# Fitting a minibinder to the helices of MobC

How can a small protein cover an oily surface while accommodating the charges around it? That is the problem posed by this largely helical site on MobC, a mobilisation protein from Bacillota, where leucines, isoleucines and valines lie among acidic and basic side chains.

Target sequence: MENRTEKITFRVTPSELKIIENKAKESNIKVSEYVRQSSLGKDIIVIRDLEELVKEVNAIGRNLNQLAILCHQGKITCLKLDYVENKLDKVWQSLNLLVIKTKRKRN

Starting binder, 74 residues with two helices facing the target: MPDPDDDDRYDGDNSREDAEATYESLLRILRRNGENPAIVAILLALLEIVEFMMEIVDEAEEERRRRRRRRRRR

Predicted complex (target, then binder):
Amino acid sequence: MENRTEKITFRVTPSELKIIENKAKESNIKVSEYVRQSSLGKDIIVIRDLEELVKEVNAIGRNLNQLAILCHQGKITCLKLDYVENKLDKVWQSLNLLVIKTKRKRN
Amino acid sequence: MPDPDDDDRYDGDNSREDAEATYESLLRILRRNGENPAIVAILLALLEIVEFMMEIVDEAEEERRRRRRRRRRR
């Protein structure tokens, strides 16, 4: 059992501080303990359930591809599909960017 | 040869059930990630996409019903 002898110091914005304080309060622990447990106890993937989220995004993509096949066969109207496909692509890009940022902080 | 209107690759009831299950899963993930504004924005956009998909599935089912009624009238 090691004694806690070291300190970490860093700056946050006022809005970041408010968010961190609220999370510690929800967990009924001190801010320092909240930050310590978050840093040590788990992978710092800011995104909870990332594997399930990616799985659902992929499922959405497959369902859109099925509807696109029907559109090209002339069985349904294609107008909204282009918009939805473009929106999904932008969402996917935003998610990948967040994952890359999370990995950079860990290294 | 199967009727094109009964294409086995497209199942309207199963597609709607899949979209509803995805919608519920996204809601659960949103509740667990409420502290991250960037993820909340992503999840809200995904929920909107799933809602549009359910509308498209519903329109496809309505079109299939209209085709079946026209066939019976002839």

Every structure and binding effect described here is a computational prediction, not a measurement. All mutations are in the binder. Each variant is built on the best design so far and compared with it, and its mutations carry forward only if it does better.

## Variant 1

Problem: Do proline 4 to leucine, serine 15 to alanine, asparagine 36 to glutamate and isoleucine 49 to arginine make a better binder?

Solution: No, a far poorer one is predicted, with no reliable placement on the target. Of these residues, only Ile49 makes substantial contact beforehand, against target Val84, Lys87 and Leu88. Arginine there would bring positive charge beside a lysine and oily side chains, a plausible but unisolated cause.

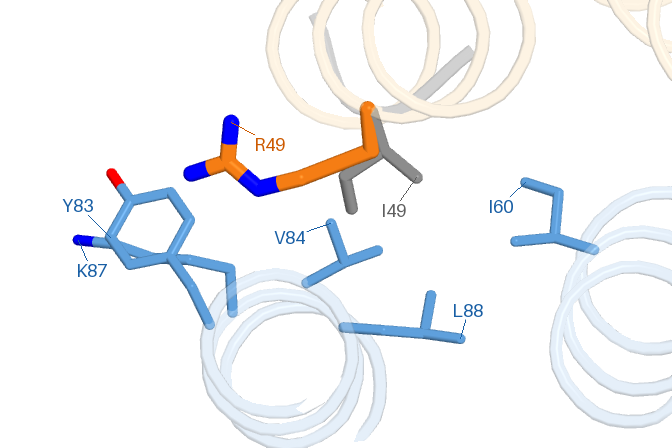
Isoleucine 49 to arginine near target Val84, Lys87 and Leu88, with the old side chain gray, the new one orange and target residues blue. These views use one predicted model apiece and draw its polar contacts as dashes; the discussion ignores those that don't recur across predictions.

## Variant 2

Problem: Is affinity gained or lost with isoleucine 29 to alanine, asparagine 33 to glutamine, isoleucine 39 to tyrosine and arginine 67 to tryptophan?

Solution: Predicted affinity drops sharply, and the binding arrangement becomes uncertain. Originally, Ile29 rests on target Asp49, Glu52 and Leu53, Ile39 meets target Ile47 and Leu98, and Asn33 hydrogen-bonds to the backbone of target Arg48. Shrinking one isoleucine could leave a gap, while enlarging the other could crowd the site.

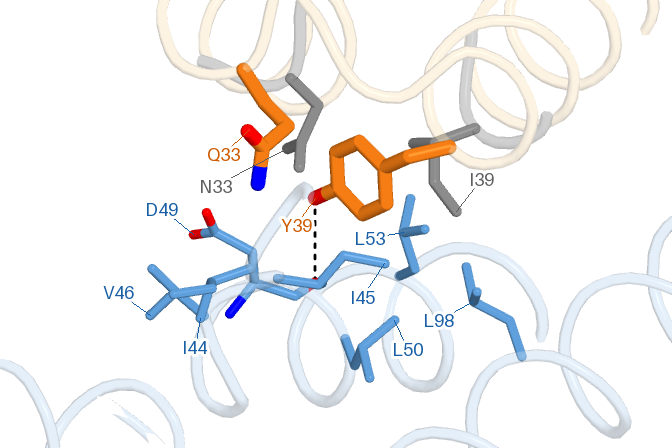
Isoleucine 39 to tyrosine and asparagine 33 to glutamine near target Ile45, Asp49 and Leu98.

## Variant 3

Problem: What is the expected effect of arginine 9 to alanine, tyrosine 10 to arginine, alanine 38 to methionine and phenylalanine 52 to tyrosine?

Solution: Binding is expected to stay about the same. Position 10 loses target Leu70, while position 38 keeps target Leu98. Tyr52 retains the ring's contacts with target Tyr83 and Val84 and adds Lys80. These changes may be minor or may cancel.

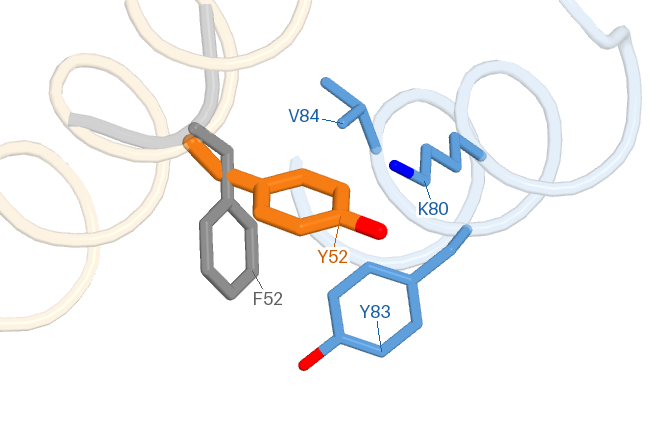
Phenylalanine 52 to tyrosine beside target Lys80, Tyr83 and Val84.

## Variant 4

Problem: How does isoleucine 49 to tryptophan affect affinity?

Solution: Computed affinity decreases greatly, and no dependable complex emerges. This mutation alone is responsible. Isoleucine fits against target Val84, Lys87 and Leu88, and tryptophan's failure suggests that shape matters here as well as hydrophobicity.

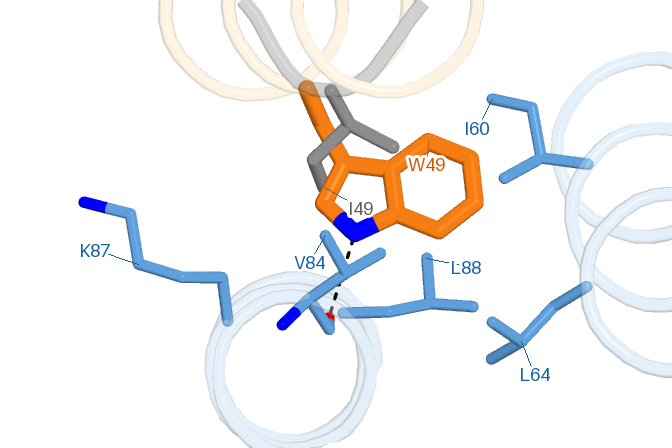
Isoleucine 49 to tryptophan near target Val84, Lys87 and Leu88.

## Variant 5

Problem: Do leucine 26 to alanine, alanine 45 to valine, isoleucine 49 to leucine and glutamate 59 to serine improve recognition of the target?

Solution: No, predicted recognition worsens greatly. Yet Leu49 keeps isoleucine's partners, and Val45 settles against target Val91. Positions 26 and 59 lose only faint contacts, while binder Arg32 and Asn33 stop packing against target Arg48. These shifts do not clearly explain so large a decline.

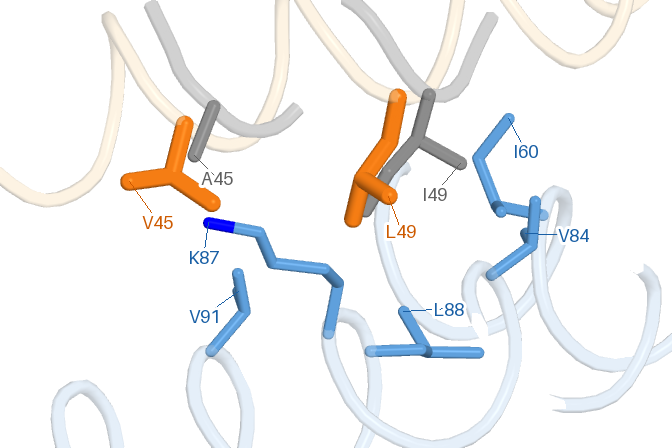
Isoleucine 49 to leucine and alanine 45 to valine near target Val84, Leu88 and Val91.

## Variant 6

Problem: Are aspartate 8 to methionine, methionine 53 to leucine, arginine 64 to leucine and arginine 67 to glutamine likely to harm binding?

Solution: No, they are predicted to help, and all four carry forward. Leu53 keeps methionine's contacts with target Asn63 and Leu64 but gives up Ile60. Gln67 hydrogen-bonds to the backbone of target Lys75, which arginine only brushed. Removing two positive charges near that lysine may also help, although no mutation can be credited alone.

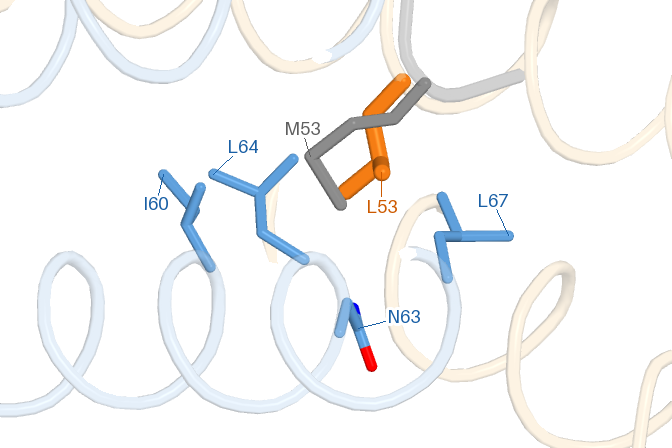
Methionine 53 to leucine among target Ile60, Asn63, Leu64 and Leu67.

## Variant 7

Problem: Does threonine 22 to glutamate make a better binder?

Solution: No, the prediction is a poorer one. Threonine hydrogen-bonds to target Glu56. Glutamate bonds to target Asn63 instead and places its negative charge close to Glu56. Trading a hydrogen-bond partner for a repelling neighbour probably outweighs the new contacts.

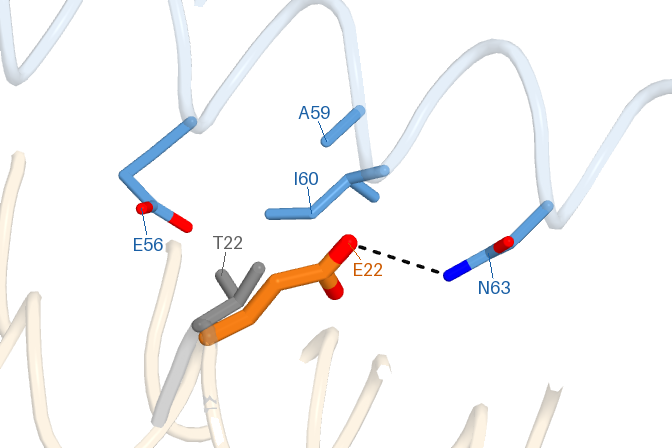
Threonine 22 to glutamate near target Glu56, Ile60 and Asn63, with the old binder laid onto the new pose.

## Variant 8

Problem: Is affinity gained or lost with leucine 26 to lysine, proline 37 to tyrosine, isoleucine 42 to tryptophan and leucine 46 to tryptophan?

Solution: Much of the predicted affinity is lost, and the binder finds no convincing position. Beforehand, Ile42 lies against target Ser94, Leu95 and Leu98, and Leu46 against target Leu53, Val57 and Val91. Two large rings a helical turn apart may overfill this surface, though the other mutations could contribute.

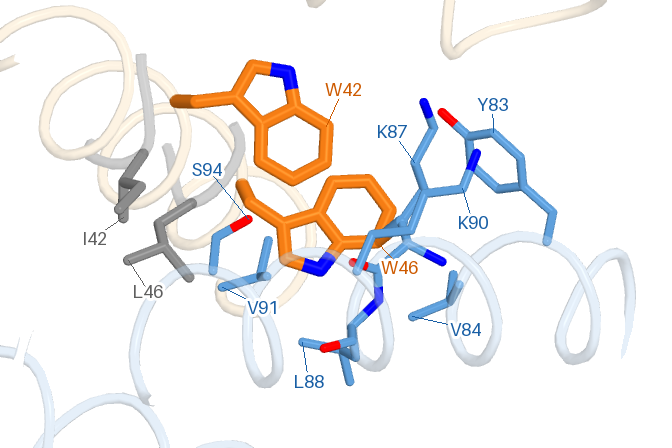
Leucine 46 to tryptophan and isoleucine 42 to tryptophan with target Leu88, Val91 and Ser94.

## Variant 9

Problem: What is the expected effect of threonine 22 to isoleucine, serine 25 to tyrosine, glutamate 48 to asparagine and isoleucine 49 to threonine?

Solution: Binding is expected to diminish greatly, with no trustworthy model of the complex. The variant removes both small hydroxyl side chains that bond to target Glu56, the acid that pairs with target Lys87, and some oily bulk beside target Leu88. Any of these could matter.

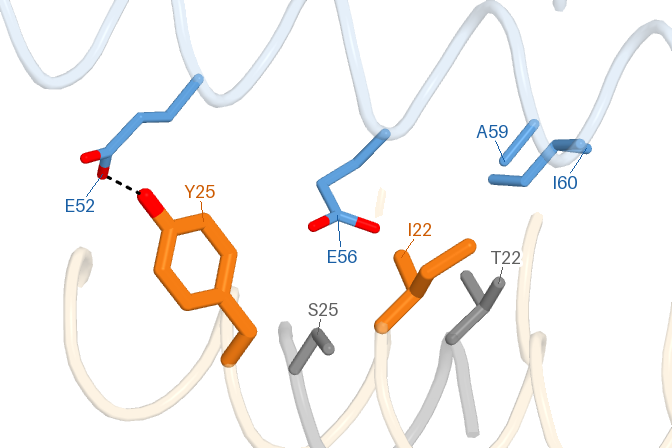
Threonine 22 to isoleucine and serine 25 to tyrosine near target Glu52, Glu56 and Ile60.

## Variant 10

Problem: How does phenylalanine 52 to aspartate affect affinity?

Solution: Computed affinity increases, and Asp52 carries forward. The ring's packing on target Tyr83 and Val84 gives way to a salt bridge with target Lys87, while binder Ile56 picks up Val84. Together with the unchanged outcome of the Tyr52 variant, this suggests that charge pairing is worth more here than an aromatic ring.

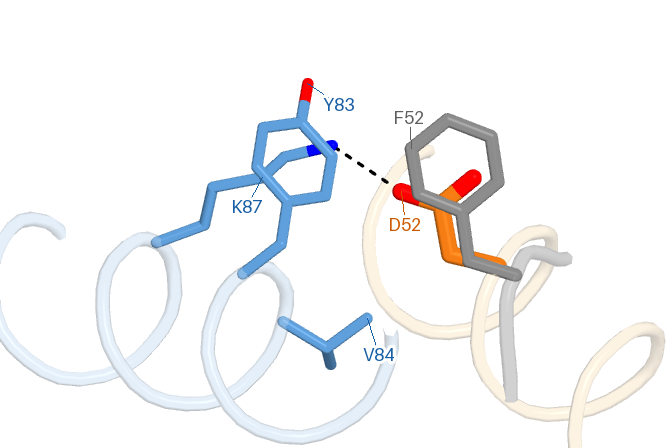
Phenylalanine 52 to aspartate beside target Tyr83, Val84 and Lys87.

## Variant 11

Problem: Do serine 15 to histidine, arginine 32 to alanine, isoleucine 42 to threonine and leucine 53 to serine improve recognition?

Solution: No, modelled recognition worsens. His15 lacks serine's hydrogen bonds to target Asn63 and Gln66. Ala32 escapes the like charge of target Arg48 but forfeits a salt bridge to target Asp49. Smaller, polar Thr42 and Ser53 only graze the oily surface, so several losses probably add up.

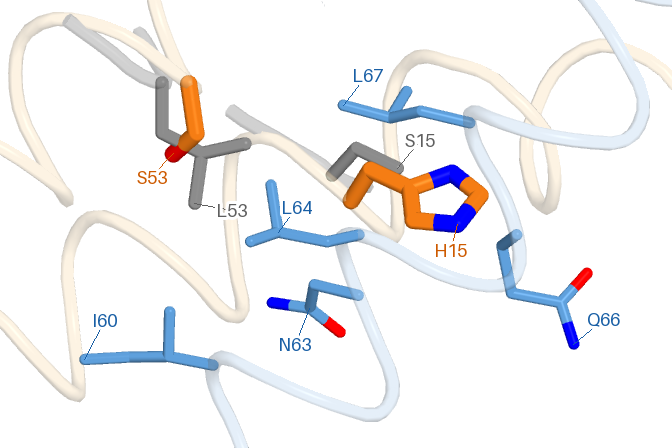
Serine 15 to histidine and leucine 53 to serine near target Asn63, Leu64 and Gln66.

## Variant 12

Problem: Is glutamate 63 to aspartate likely to harm binding?

Solution: No, it is predicted to be neutral, so Glu63 stays. Glutamate only skims target Lys75, whereas aspartate rests on target Ile76 and hydrogen-bonds to Thr77. Meanwhile, binder Ser15 loses its bond to target Gln66. Extra contacts at this loop need not bring a net gain.

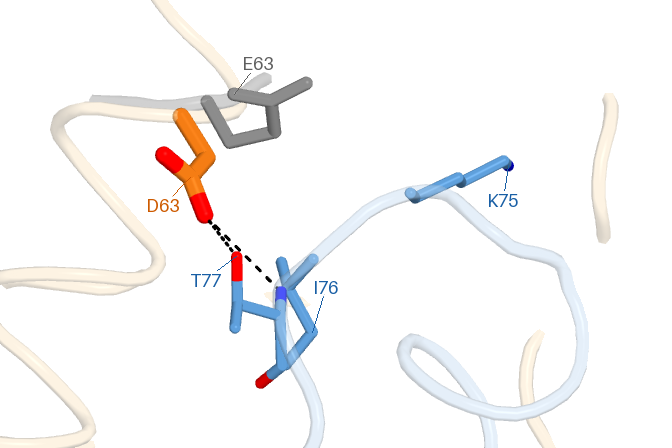
Glutamate 63 to aspartate beside target Lys75, Ile76 and Thr77.

## Variant 13

Problem: Do arginine 9 to glutamate, asparagine 33 to arginine, asparagine 36 to isoleucine and leucine 53 to threonine make a better binder?

Solution: No, a much poorer one is predicted, and its placement is unresolved. Beforehand, Asn33 hydrogen-bonds to target Asp49, and Leu53 packs against target Asn63 and Leu64. Threonine, like serine, may be too short and polar to replace leucine, but its effect is not isolated.

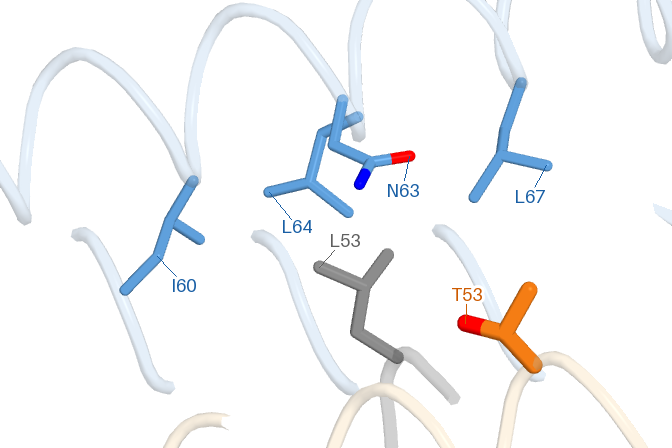
Leucine 53 to threonine near target Asn63, Leu64 and Leu67, with the variant laid onto the earlier design's pose.

## Variant 14

Problem: Is affinity gained or lost with alanine 19 to leucine, isoleucine 29 to leucine, valine 57 to alanine and alanine 60 to isoleucine?

Solution: Predicted affinity rises, and all four carry forward. Leu19 packs against target Asn63, which alanine hardly reached. Leu29 keeps target Glu52 and Leu53 and adds Asp49. Ile60 moves from target Ile76 to Leu67 and Cys71, while Ala57 still touches Leu67. Fuller packing along both binder helices plausibly explains the joint gain.

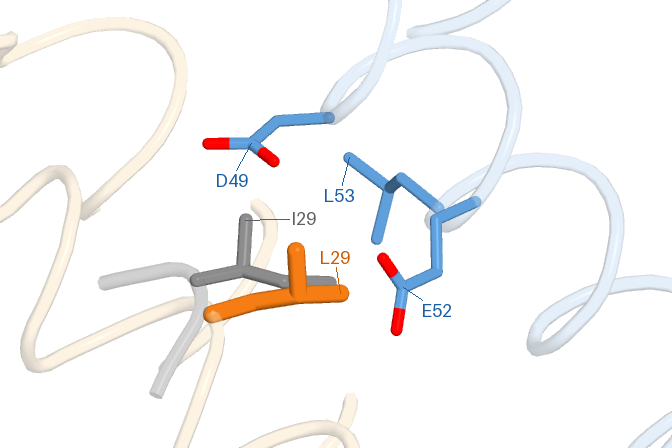
Isoleucine 29 to leucine against target Asp49, Glu52 and Leu53.

## Variant 15

Problem: What is the expected effect of leucine 29 to histidine, leucine 46 to tryptophan, glutamate 59 to alanine and glutamine 67 to serine?

Solution: Binding is expected to fall steeply. Trp46 keeps leucine's partners and adds target Leu53 and Leu95, but binder Ile42 loses Leu53, perhaps through crowding. His29 no longer reaches target Asp49. Also gone are Glu59's salt bridge to target Lys80 and Gln67's hydrogen bond to the backbone of target Gly74, so the blame may be shared.

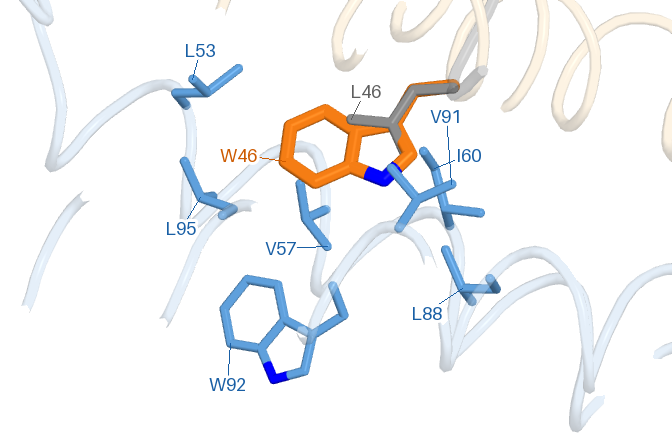
Leucine 46 to tryptophan among target Leu53, Val57, Ile60, Val91 and Leu95.

## Variant 16

Problem: How do leucine 29 to phenylalanine, isoleucine 39 to leucine, leucine 53 to alanine and isoleucine 56 to arginine affect affinity?

Solution: Computed affinity decreases. Phe29 keeps the same partners, but Leu39 leaves target Ile45, and Ala53 scarcely reaches target Leu64, Leu67 and Val84. Arg56 loses target Cys78 and brings positive charge beside Lys80. Thinner hydrophobic packing is a likely contributor.

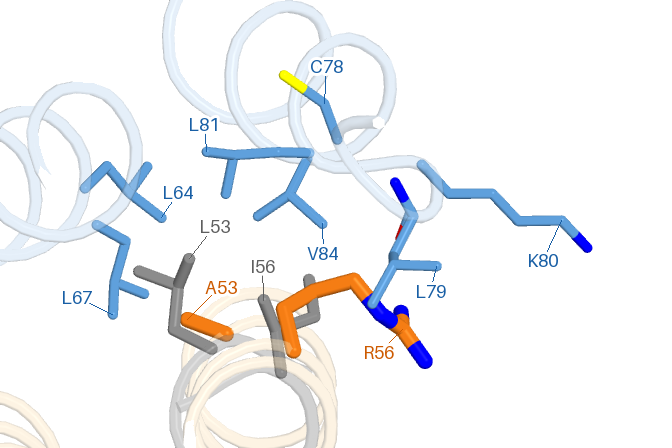
Isoleucine 56 to arginine and leucine 53 to alanine near target Leu64, Leu67, Lys80 and Leu81.

## The resulting design

The best design overall is variant 14, which inherits the mutations of variants 6 and 10. It is predicted to bind far better than the starting design, with a confidently modelled interface.

Final sequence: MPDPDDDMRYDGDNSREDLEATYESLLRLLRRNGENPAIVAILLALLEIVEDLMEIADEIEEELRRQRRRRRRR

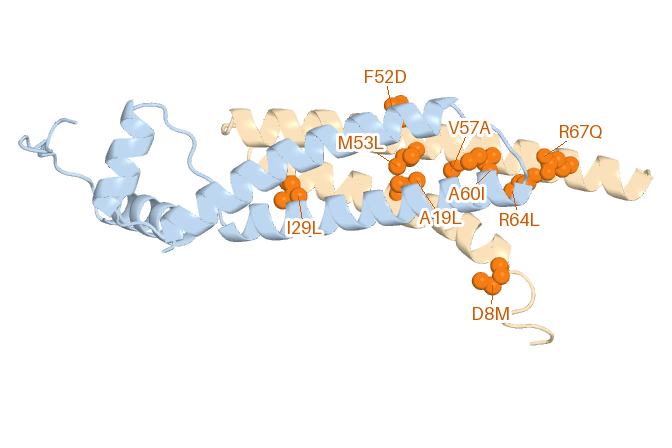
The final complex, with the target pale blue, the binder pale orange and side chains that differ from the start as orange spheres.

## What this target wants

The predictions favor a stripe of medium-sized aliphatic side chains on the binder's second helix: Ile42, Leu46, Ile49, Leu53, Ile56 and Ile60. These cover the target's hydrophobic face, including Val57, Ile60, Leu64, Leu67, Leu81, Leu88 and Leu95. Binder Leu19 and Leu29 add packing from the first helix.

Around that stripe, the models favor complementary polar groups. Binder Thr22 and Ser25 offer hydroxyls to target Glu56, and binder Arg32 and Asn33 engage target Asp49. Binder Glu48 and Asp52 pair with target Lys87, and binder Glu59 with target Lys80.

The clearest things to avoid, each tested alone, are tryptophan at binder position 49 and glutamate at 22. Evidence from combined mutations also argues, less firmly, against any other replacement of Ile49, tryptophan at 42 or 46, and small or polar residues at 53.